Interviewer: How does a nanobody grip a site where charges of both signs surround a few nonpolar side chains? That is the problem on ribonuclease HII from the DPANN group.

The target is: METLILGIDDAGRGPIIGPMVLAGVLCTEKQEQDLKLEGVKDSKMLLPSTREKLAKLVKKTVKDYYIHTATPEEIDLSVGTKFNLNKLEALKMAEAINEILKKTDLKKNKVKIYIDCPSNNISEWKRELKKHIEKEIVNSENVEIIAEHKADVNHPSVSAASILAKTTRDNEIECIKKRIGRDFGSGYPSDPITMEFLKECSTQYEHDGIFRKSWMTWKNHNGEKRQKKLGEF

The starting binder, our first baseline, is: EVQLVESGGGLVQPGGSLTLSCAASGFTFSDYYFAWYRQAPGKKRELVAGTNIDGRTRYMDSVKGRFTISRDNAKNSVYLQMNSLRAEDTAVYYCAAGSEEEPQKLYWGQGTLVTVSS

In silico complex, binder last:
């Protein structure tokens, strides 16, 4: 019986601009060691050119991978219902598990699934995640789900997933910049370049599908602008 | 605790130059975006220049070609080189920092006064 490692991580959870990206990477134990020897590590600590090279290496080397996005509109719909961002992430991560493991013979393979958990309440979030996993997978004696904080530090397969998610999001952000002709920075509210873009241009691009309108940052900027116009006369 | 301490402000004549420094502590410097803001009397605080983690920069139009933002990860410092100073550049200049880990938080320094006058 062979042991496989499935690492899962995301990129772009916090921005006001662009998609959230989730990735899963399935490795043998040997492939995990090969990734470690090649320098696979937390994607935010790598130069962009190095991260792009490692993303190509990951795709070529690993047993399987899956990349899934949530658009700003999809995120806003989730926040506007009984879902929240943590539940949307659990759904998307479960979809990655289902897509990868439907092709895996769970009678011949033991699978350890390591996930970088977005919630302080790991037990509650893990319960939410399991609701969305196929019953043949979640009930298998050969599947173990380990949700932890900073899983990318401890597991090369999670670091690889982080790299795939980060490079995919960064490419989408660059595509948006080219499409609208503006450099809005990282898309994070903590980025002063992004915040200046919001001040200058949010109304102009409001309908381009690039903004997470459920974010408090968006609501504060648009509410303040409307209130200021009504109060100025 | 995150701390940003500006220095280098002062009185300078029009056409002169000045270098502002921002010493940062209490965090992993290389993980942060940095910016300089300024606030002239009776005006709202405005972005002057910003730099992100990968070294990309942005400037307000009125300072392009005259001001340069830079960062020195070894010294945990951010600089604003201001050349060809004009009277309208008179303001309190603030260093600011933010990160992906705290996507809703921006940290501020105490400010340093720059006065451009004959």
């Amino acid at each position: 019986m062979e042991t496989l490692i499935l690492g899962i991580d995301d990129a772009g959870r916090g921005p006001i601009i662009g998609p959230m990206v989730l990735a899963g990477v399935l490795c043998t134990e040997k492939q995990e060691q090969d990734l470690k020897l090649e320098g696979v590590k937390d994607s935010k600590m790598l130069l962009p050119s190095t991260r792009e090279k490692l993303a190509k290496l990951v795709k070529k080397t690993v047993k399987d991978y899956y990349i899934h996005t949530a658009t700003p509109e999809e995120i806003d719909l989730s926040v506007g219902t009984k879902f929240n961002l943590n539940k949307l992430e659990a759904l998307k991560m479960a979809e990655a598990i289902n897509e990868i493991l439907k092709k895996t013979d769970l009678k011949k393979n033991k699978v350890k699934i390591y996930i970088d958990c977005p919630s302080n309440n790991i037990s509650e979030w893990k319960r939410e995640l399991k609701k969305h996993i196929e019953k043949e997978i979640v009930n298998s004696e050969n599947v173990e789900i380990i949700a932890e904080h900073k899983a990318d530090v401890n597991h090369p397969s999670v670091s690889a997933a982080s790299i795939l998610a980060k490079t995919t999001r960064d490419n989408e952000i660059e595509c948006i910049k080219k499409r609208i002709g503006r450099d809005f920075g990282s898309g994070y509210p903590s980025d002063p370049i992004t915040m200046e873009f919001l001040k200058e241009c949010s109304t102009q691009y409001e309908h381009d599908g690039i903004f997470r309108k459920s974010w408090m940052t968006w609501k504060n900027h648009n509410g303040e602008k409307r209130q200021k116009k009504l109060g100025e006369f | 605790e995150v701390q940003l301490v500006e220095s280098g402000g002062g009185l300078v004549q029009p056409g002169g130059s000045l270098t502002l420094s921002c010493a940062a502590s209490g965090f992993t410097f290389s993980d942060y975006y940095f910016a300089w803001y300024r606030q002239a009397p009776g005006k709202k605080r405005e972005l002057v220049a910003g730099t992100n983690i990968d070294g990309r920069t942005r400037y307000m139009d009125s300072v392009k070609g005259r001001f340069t933002i830079s960062r020195d990860n070894a010294k945990n410092s951010v600089y604003l080189q201001m050349n060809s100073l004009r009277a309208e550049d008179t303001a309190v200049y603030y260093c600011a920092a933010g990160s992906e880990e705290e996507p809703q938080k921006l940290y501020w320094g105490q400010g340093t006064l720059v006065t451009v006058s004959s």

Designer: The structures are modeled, so every effect on binding is a prediction, not a measurement. Numbering runs sequentially along each chain, following no antibody scheme, and swaps are always in the binder.

Interviewer: Take histidine in place of Tyr33 and leucine in place of Pro103. In CDR1, Tyr33 hydrogen-bonds to target Ser186 and touches Ser190 and Asp191. In CDR3, Pro103 meets target Gly14 and Tyr188 and shares a backbone hydrogen bond with Ser190. Is this mutant a stronger or weaker binder?

Designer: Far weaker in the prediction, with no reliable pose. Either ring may matter, but the pair doesn't tell us which.

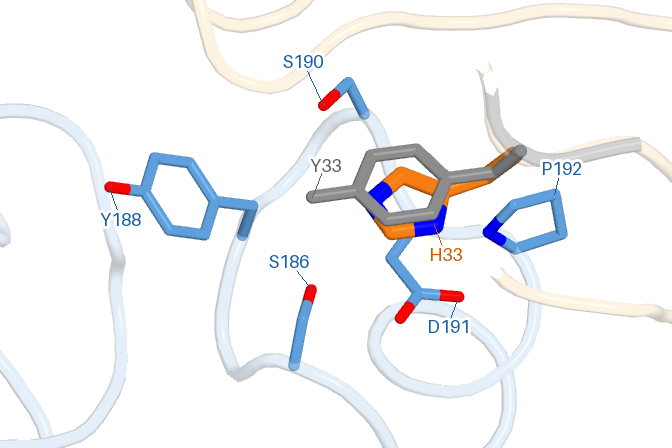
Histidine (orange) in place of Tyr33 (gray), with target Ser186, Ser190 and Asp191 (blue). Each close-up shows one of several predicted models, with close polar atoms joined by dashes; the text counts only contacts that most of the models share.

Interviewer: Arg56 in CDR2 forms a salt bridge with target Glu174, near the like-charged Lys177. Does serine in place of Arg56 strengthen or weaken the complex?

Designer: It greatly weakens the modeled complex, leaving the binder's position uncertain. The bridge probably outweighs the repulsion.

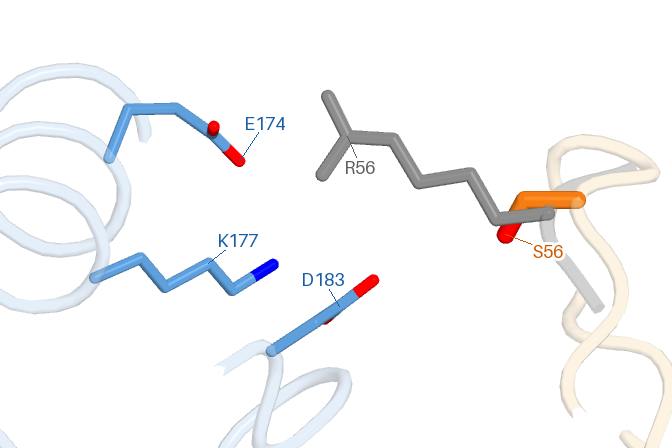
Serine in place of Arg56, with target Glu174, Lys177 and Asp183.

Interviewer: What do glycine in place of Asn52 and asparagine in place of Ser99 do to binding? Asn52 in CDR2 has no consistent contact, while Ser99 in CDR3 makes a backbone hydrogen bond to target Ser190.

Designer: They are predicted to strengthen it, and both join the baseline. Asn99 keeps that bond and Gly52 grazes target Ile193, which hardly explains the gain.

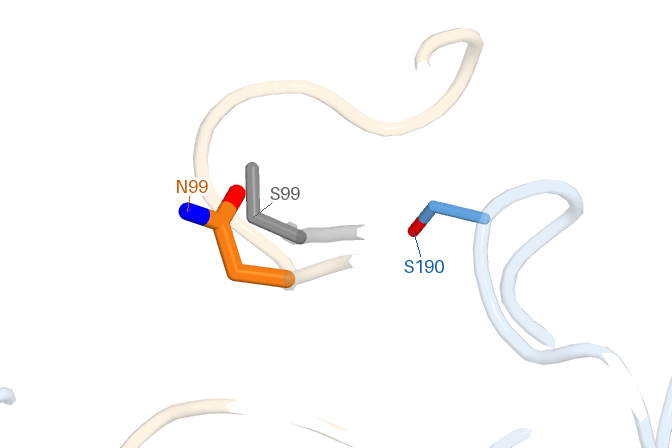
Asparagine in place of Ser99, with target Ser190.

Interviewer: Arg58 in CDR2 rests on target Ile193 and hydrogen-bonds to the Asp183 backbone, near the target's Arg182. Is the mutant with glutamine in place of Arg58 stronger or weaker?

Designer: Much weaker, as computed, with no dependable placement. Arginine's reach or charge seems to matter.

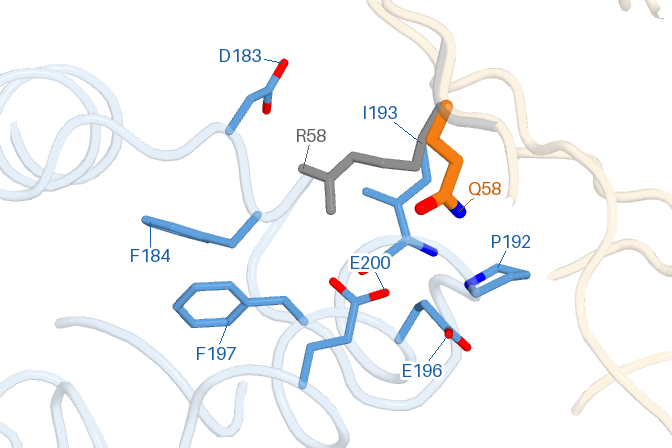
Glutamine in place of Arg58, with target Asp183, Ile193 and Glu200.

Interviewer: Ser30 in CDR1 has no regular partner, and Thr51 in CDR2 brushes target Ile193. Do tyrosine in place of Ser30 and valine in place of Thr51 strengthen or weaken the complex?

Designer: They strengthen it greatly in the model, and both are kept. Tyr30 lies against target Met45, while Val51 still only brushes Ile193. Binder Tyr33 trades target Ser186 for a hydrogen bond to Ser190 and contact with Pro192, and binder Met60 meets target Glu196. Covering the nonpolar methionine plausibly helps, though neither swap is isolated.

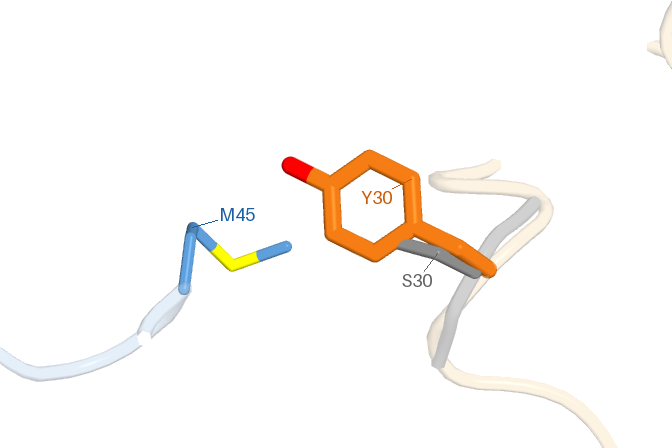
Tyrosine in place of Ser30, with target Met45.

Interviewer: Gln104 in CDR3 leans on target Pro189. What does aspartate in place of Gln104 do?

Designer: It sharply weakens predicted binding, and no clear pose emerges. A shorter, charged side chain probably suits the proline's nonpolar ring poorly.

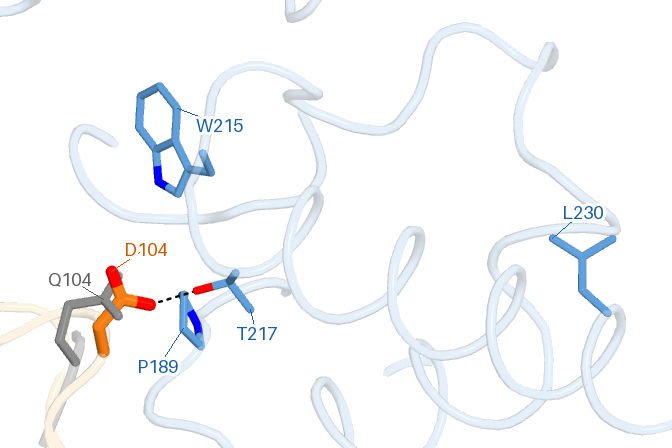
Aspartate in place of Gln104, with target Pro189 and Thr217.

Interviewer: Asp31 in CDR1 just reaches target Met45. With isoleucine in place of Asp31, is the binder stronger or weaker?

Designer: Stronger, by prediction, so this becomes the baseline. Ile31 settles against Met45, and binder Tyr30 adds a hydrogen bond to that methionine's backbone and contact with target Leu47. Hydrocarbon likely suits this patch better than a carboxylate, which is costly to take out of water.

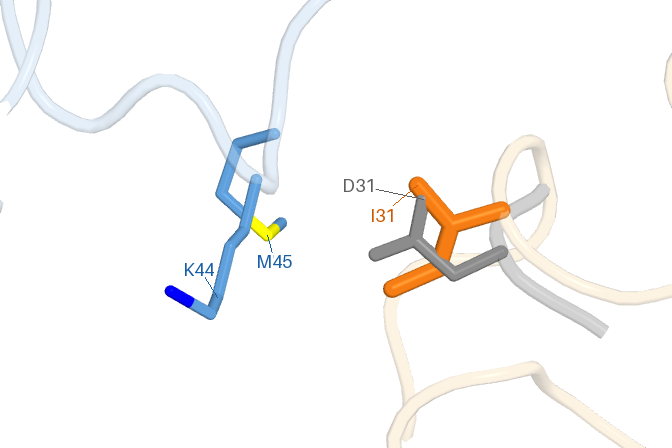
Isoleucine in place of Asp31, with target Lys44 and Met45.

Interviewer: Arg56 now bridges to both Glu174 and Asp183 on the target. Does serine in place of Arg56 strengthen or weaken this complex?

Designer: It weakens the computed complex severely, and the pose is unresolved. Serine presumably lacks the length and charge to engage those acids.

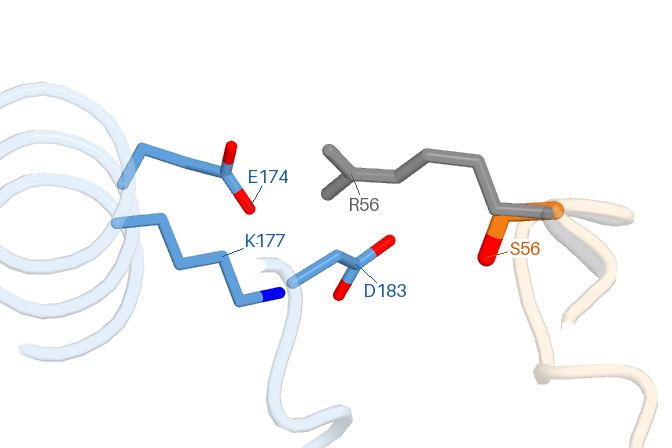
Serine in place of Arg56, with target Glu174 and Asp183.

Interviewer: In CDR3, Glu101 touches target Lys44, and Leu106 touches target Pro192. What does phenylalanine in place of both Glu101 and Leu106 do?

Designer: Expected binding falls steeply. Phe101 still touches Lys44 and Phe106 meets target Ser190 as well as Pro192, but binder Gln104 loses target Pro189. The rings may displace the loop, or the lost charge may matter.

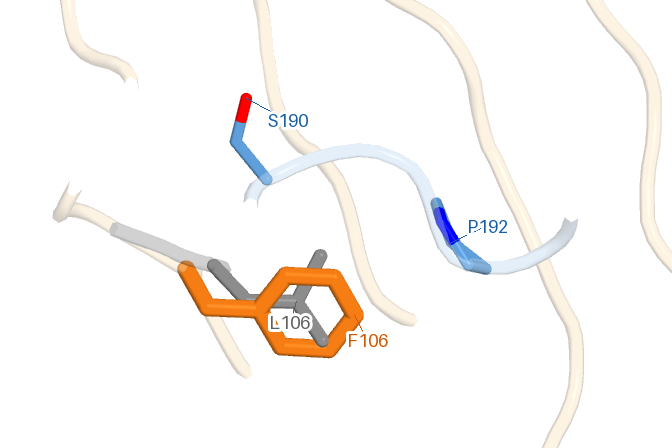
Phenylalanine in place of Leu106, with target Ser190 and Pro192.

Interviewer: Consider valine in place of Gly52, which skims target Ile193, and lysine in place of Pro103, which contacts target Gly14, Tyr188 and Ser190. Stronger or weaker?

Designer: Far weaker in the model, with no trustworthy arrangement. Valine could crowd CDR2, or losing proline could loosen CDR3.

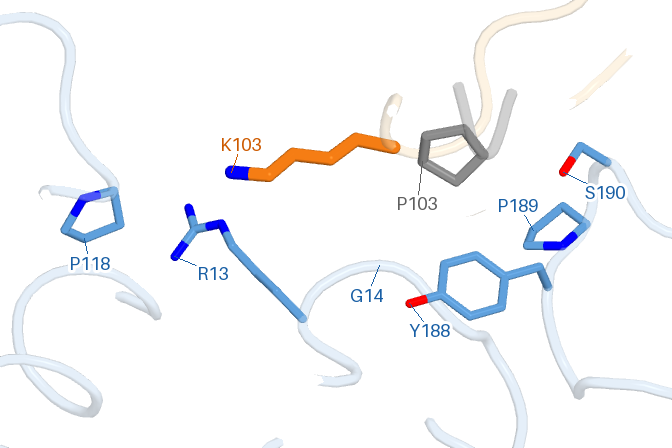
Lysine in place of Pro103, with target Gly14, Tyr188 and Ser190.

Interviewer: Gly50 in CDR2 grazes target Ile193. Glu100 in CDR3 forms a salt bridge with target Lys166 and lies against Tyr188. Do tyrosine in place of Gly50 and phenylalanine in place of Glu100 strengthen or weaken binding?

Designer: They are predicted to weaken it greatly, leaving no settled pose. Crowding or the missing bridge could be responsible.

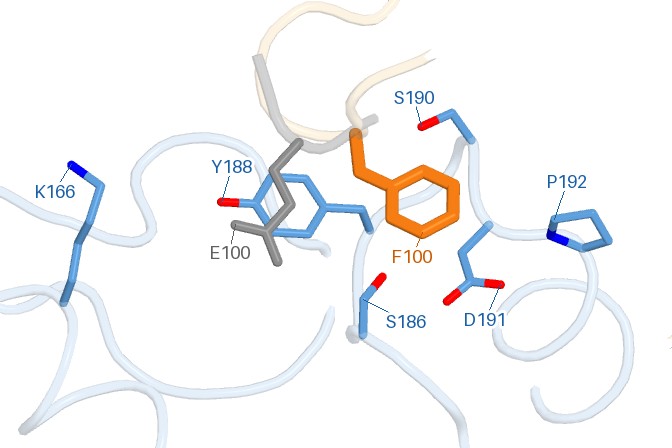
Phenylalanine in place of Glu100, with target Lys166 and Tyr188.

Interviewer: What do serine in place of Arg56 and tyrosine in place of Arg58 do? Arg56 pairs with target Glu174 and Asp183, while Arg58 now pairs with target Glu200 and rests on Ile193.

Designer: Computed binding is much weaker, and the placement is doubtful. Both positive charges facing those acids are gone, although serine alone already does badly, so tyrosine's share is unclear.

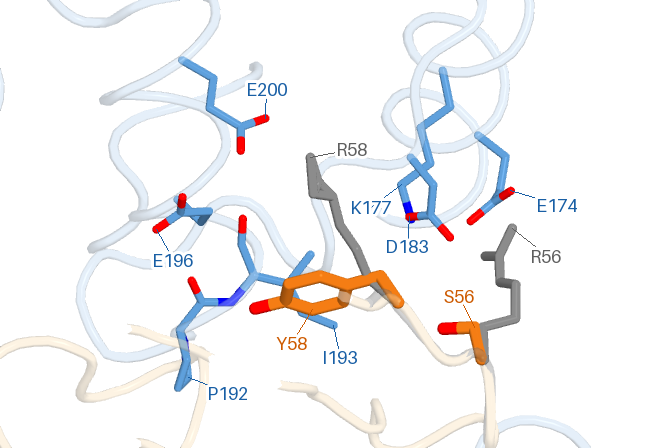
Serine in place of Arg56 and tyrosine in place of Arg58, with target Glu174, Asp183 and Glu200.

Interviewer: In CDR3, Gly98 lightly touches target Ser190, to which binder Asn99 makes its backbone hydrogen bond. With serine in place of Gly98 and glycine in place of Asn99, is the mutant stronger or weaker?

Designer: Far weaker, the model suggests, without a definite pose. Moving the glycine may change the loop shape that presents that bond.

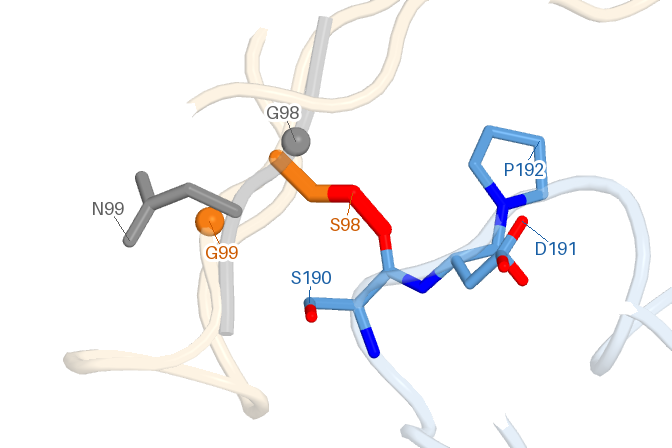
Serine in place of Gly98 and glycine in place of Asn99, with target Ser190.

Interviewer: Ala35 in CDR1 sits against target Pro192, and binder Gly52 skims target Ile193. Do valine in place of Ala35 and tryptophan in place of Gly52 strengthen or weaken the complex?

Designer: They greatly weaken the predicted complex, and its geometry is uncertain. One or both positions probably lack room.

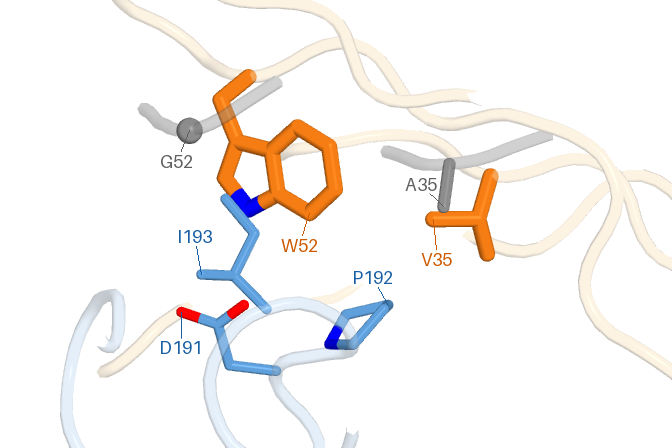
Valine in place of Ala35 and tryptophan in place of Gly52, with target Pro192 and Ile193.

Interviewer: What happens with serine in place of Arg56, the partner of target Glu174 and Asp183, plus glycine in place of Gln104, which leans on target Pro189?

Designer: Modeled binding drops sharply. Ser56 has no lasting contact, and Gly104 only brushes target Pro189 and Ser190. Binder Met60 loses target Glu196, and binder Pro103 loses target Gly14 and Tyr188, suggesting that the wider interface loosens.

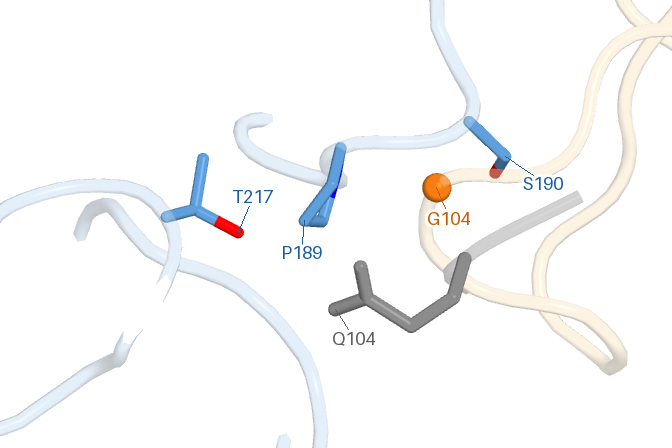
Glycine in place of Gln104, with target Pro189 and Ser190.

Interviewer: And glutamate in place of Arg56, which bridges those two acids but also sits near target Lys177? Stronger or weaker?

Designer: Much weaker by prediction, with no reliable pose. Repulsion from the acids likely outweighs any attraction to the lysine.

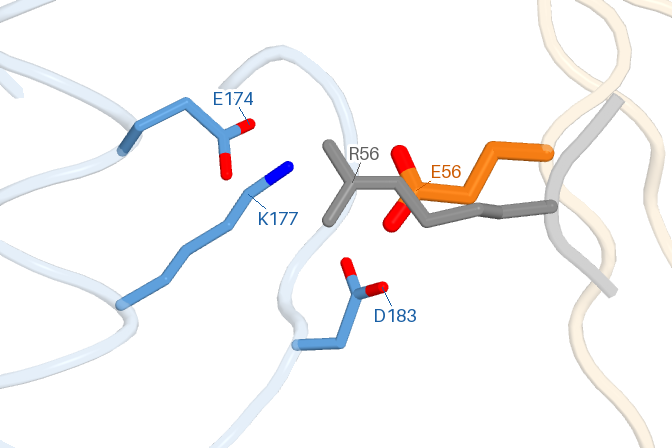
Glutamate in place of Arg56, with target Glu174, Lys177 and Asp183.

Interviewer: Which mutant ranks highest overall?

Designer: The one carrying Tyr30, Ile31, Val51, Gly52 and Asn99, predicted to bind far better than the start.

Its sequence is: EVQLVESGGGLVQPGGSLTLSCAASGFTFYIYYFAWYRQAPGKKRELVAGVGIDGRTRYMDSVKGRFTISRDNAKNSVYLQMNSLRAEDTAVYYCAAGNEEEPQKLYWGQGTLVTVSS

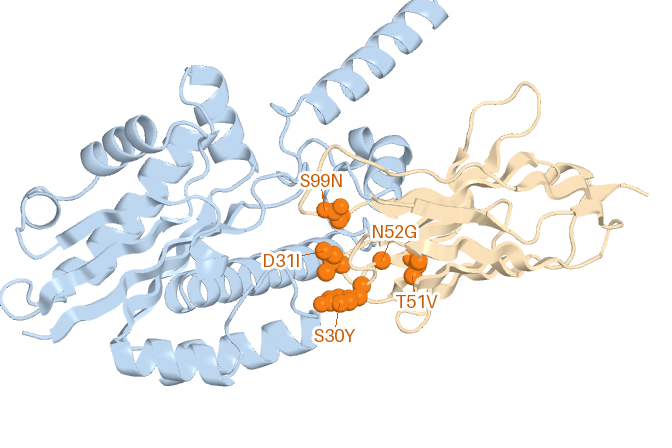
The final complex, with the target pale blue, the binder pale orange and side chains that differ from the start as orange spheres.

Interviewer: So what does this target want from a binder?

Designer: The predictions favor arginines at binder positions 56 and 58, facing target Glu174, Asp183 and Glu200, and glutamine at 104 against target Pro189. They favor nonpolar cover for target Met45, from isoleucine at 31 and probably tyrosine at 30.

On the less direct evidence of paired swaps, they also favor keeping the binder's Tyr33, Glu100 and Pro103 around the target's Tyr188 to Ser190 loop, with small residues at binder positions 35, 50, 52 and 98. They argue against removing either arginine's charge, putting aspartate at 104, or loading CDR3 with aromatic bulk.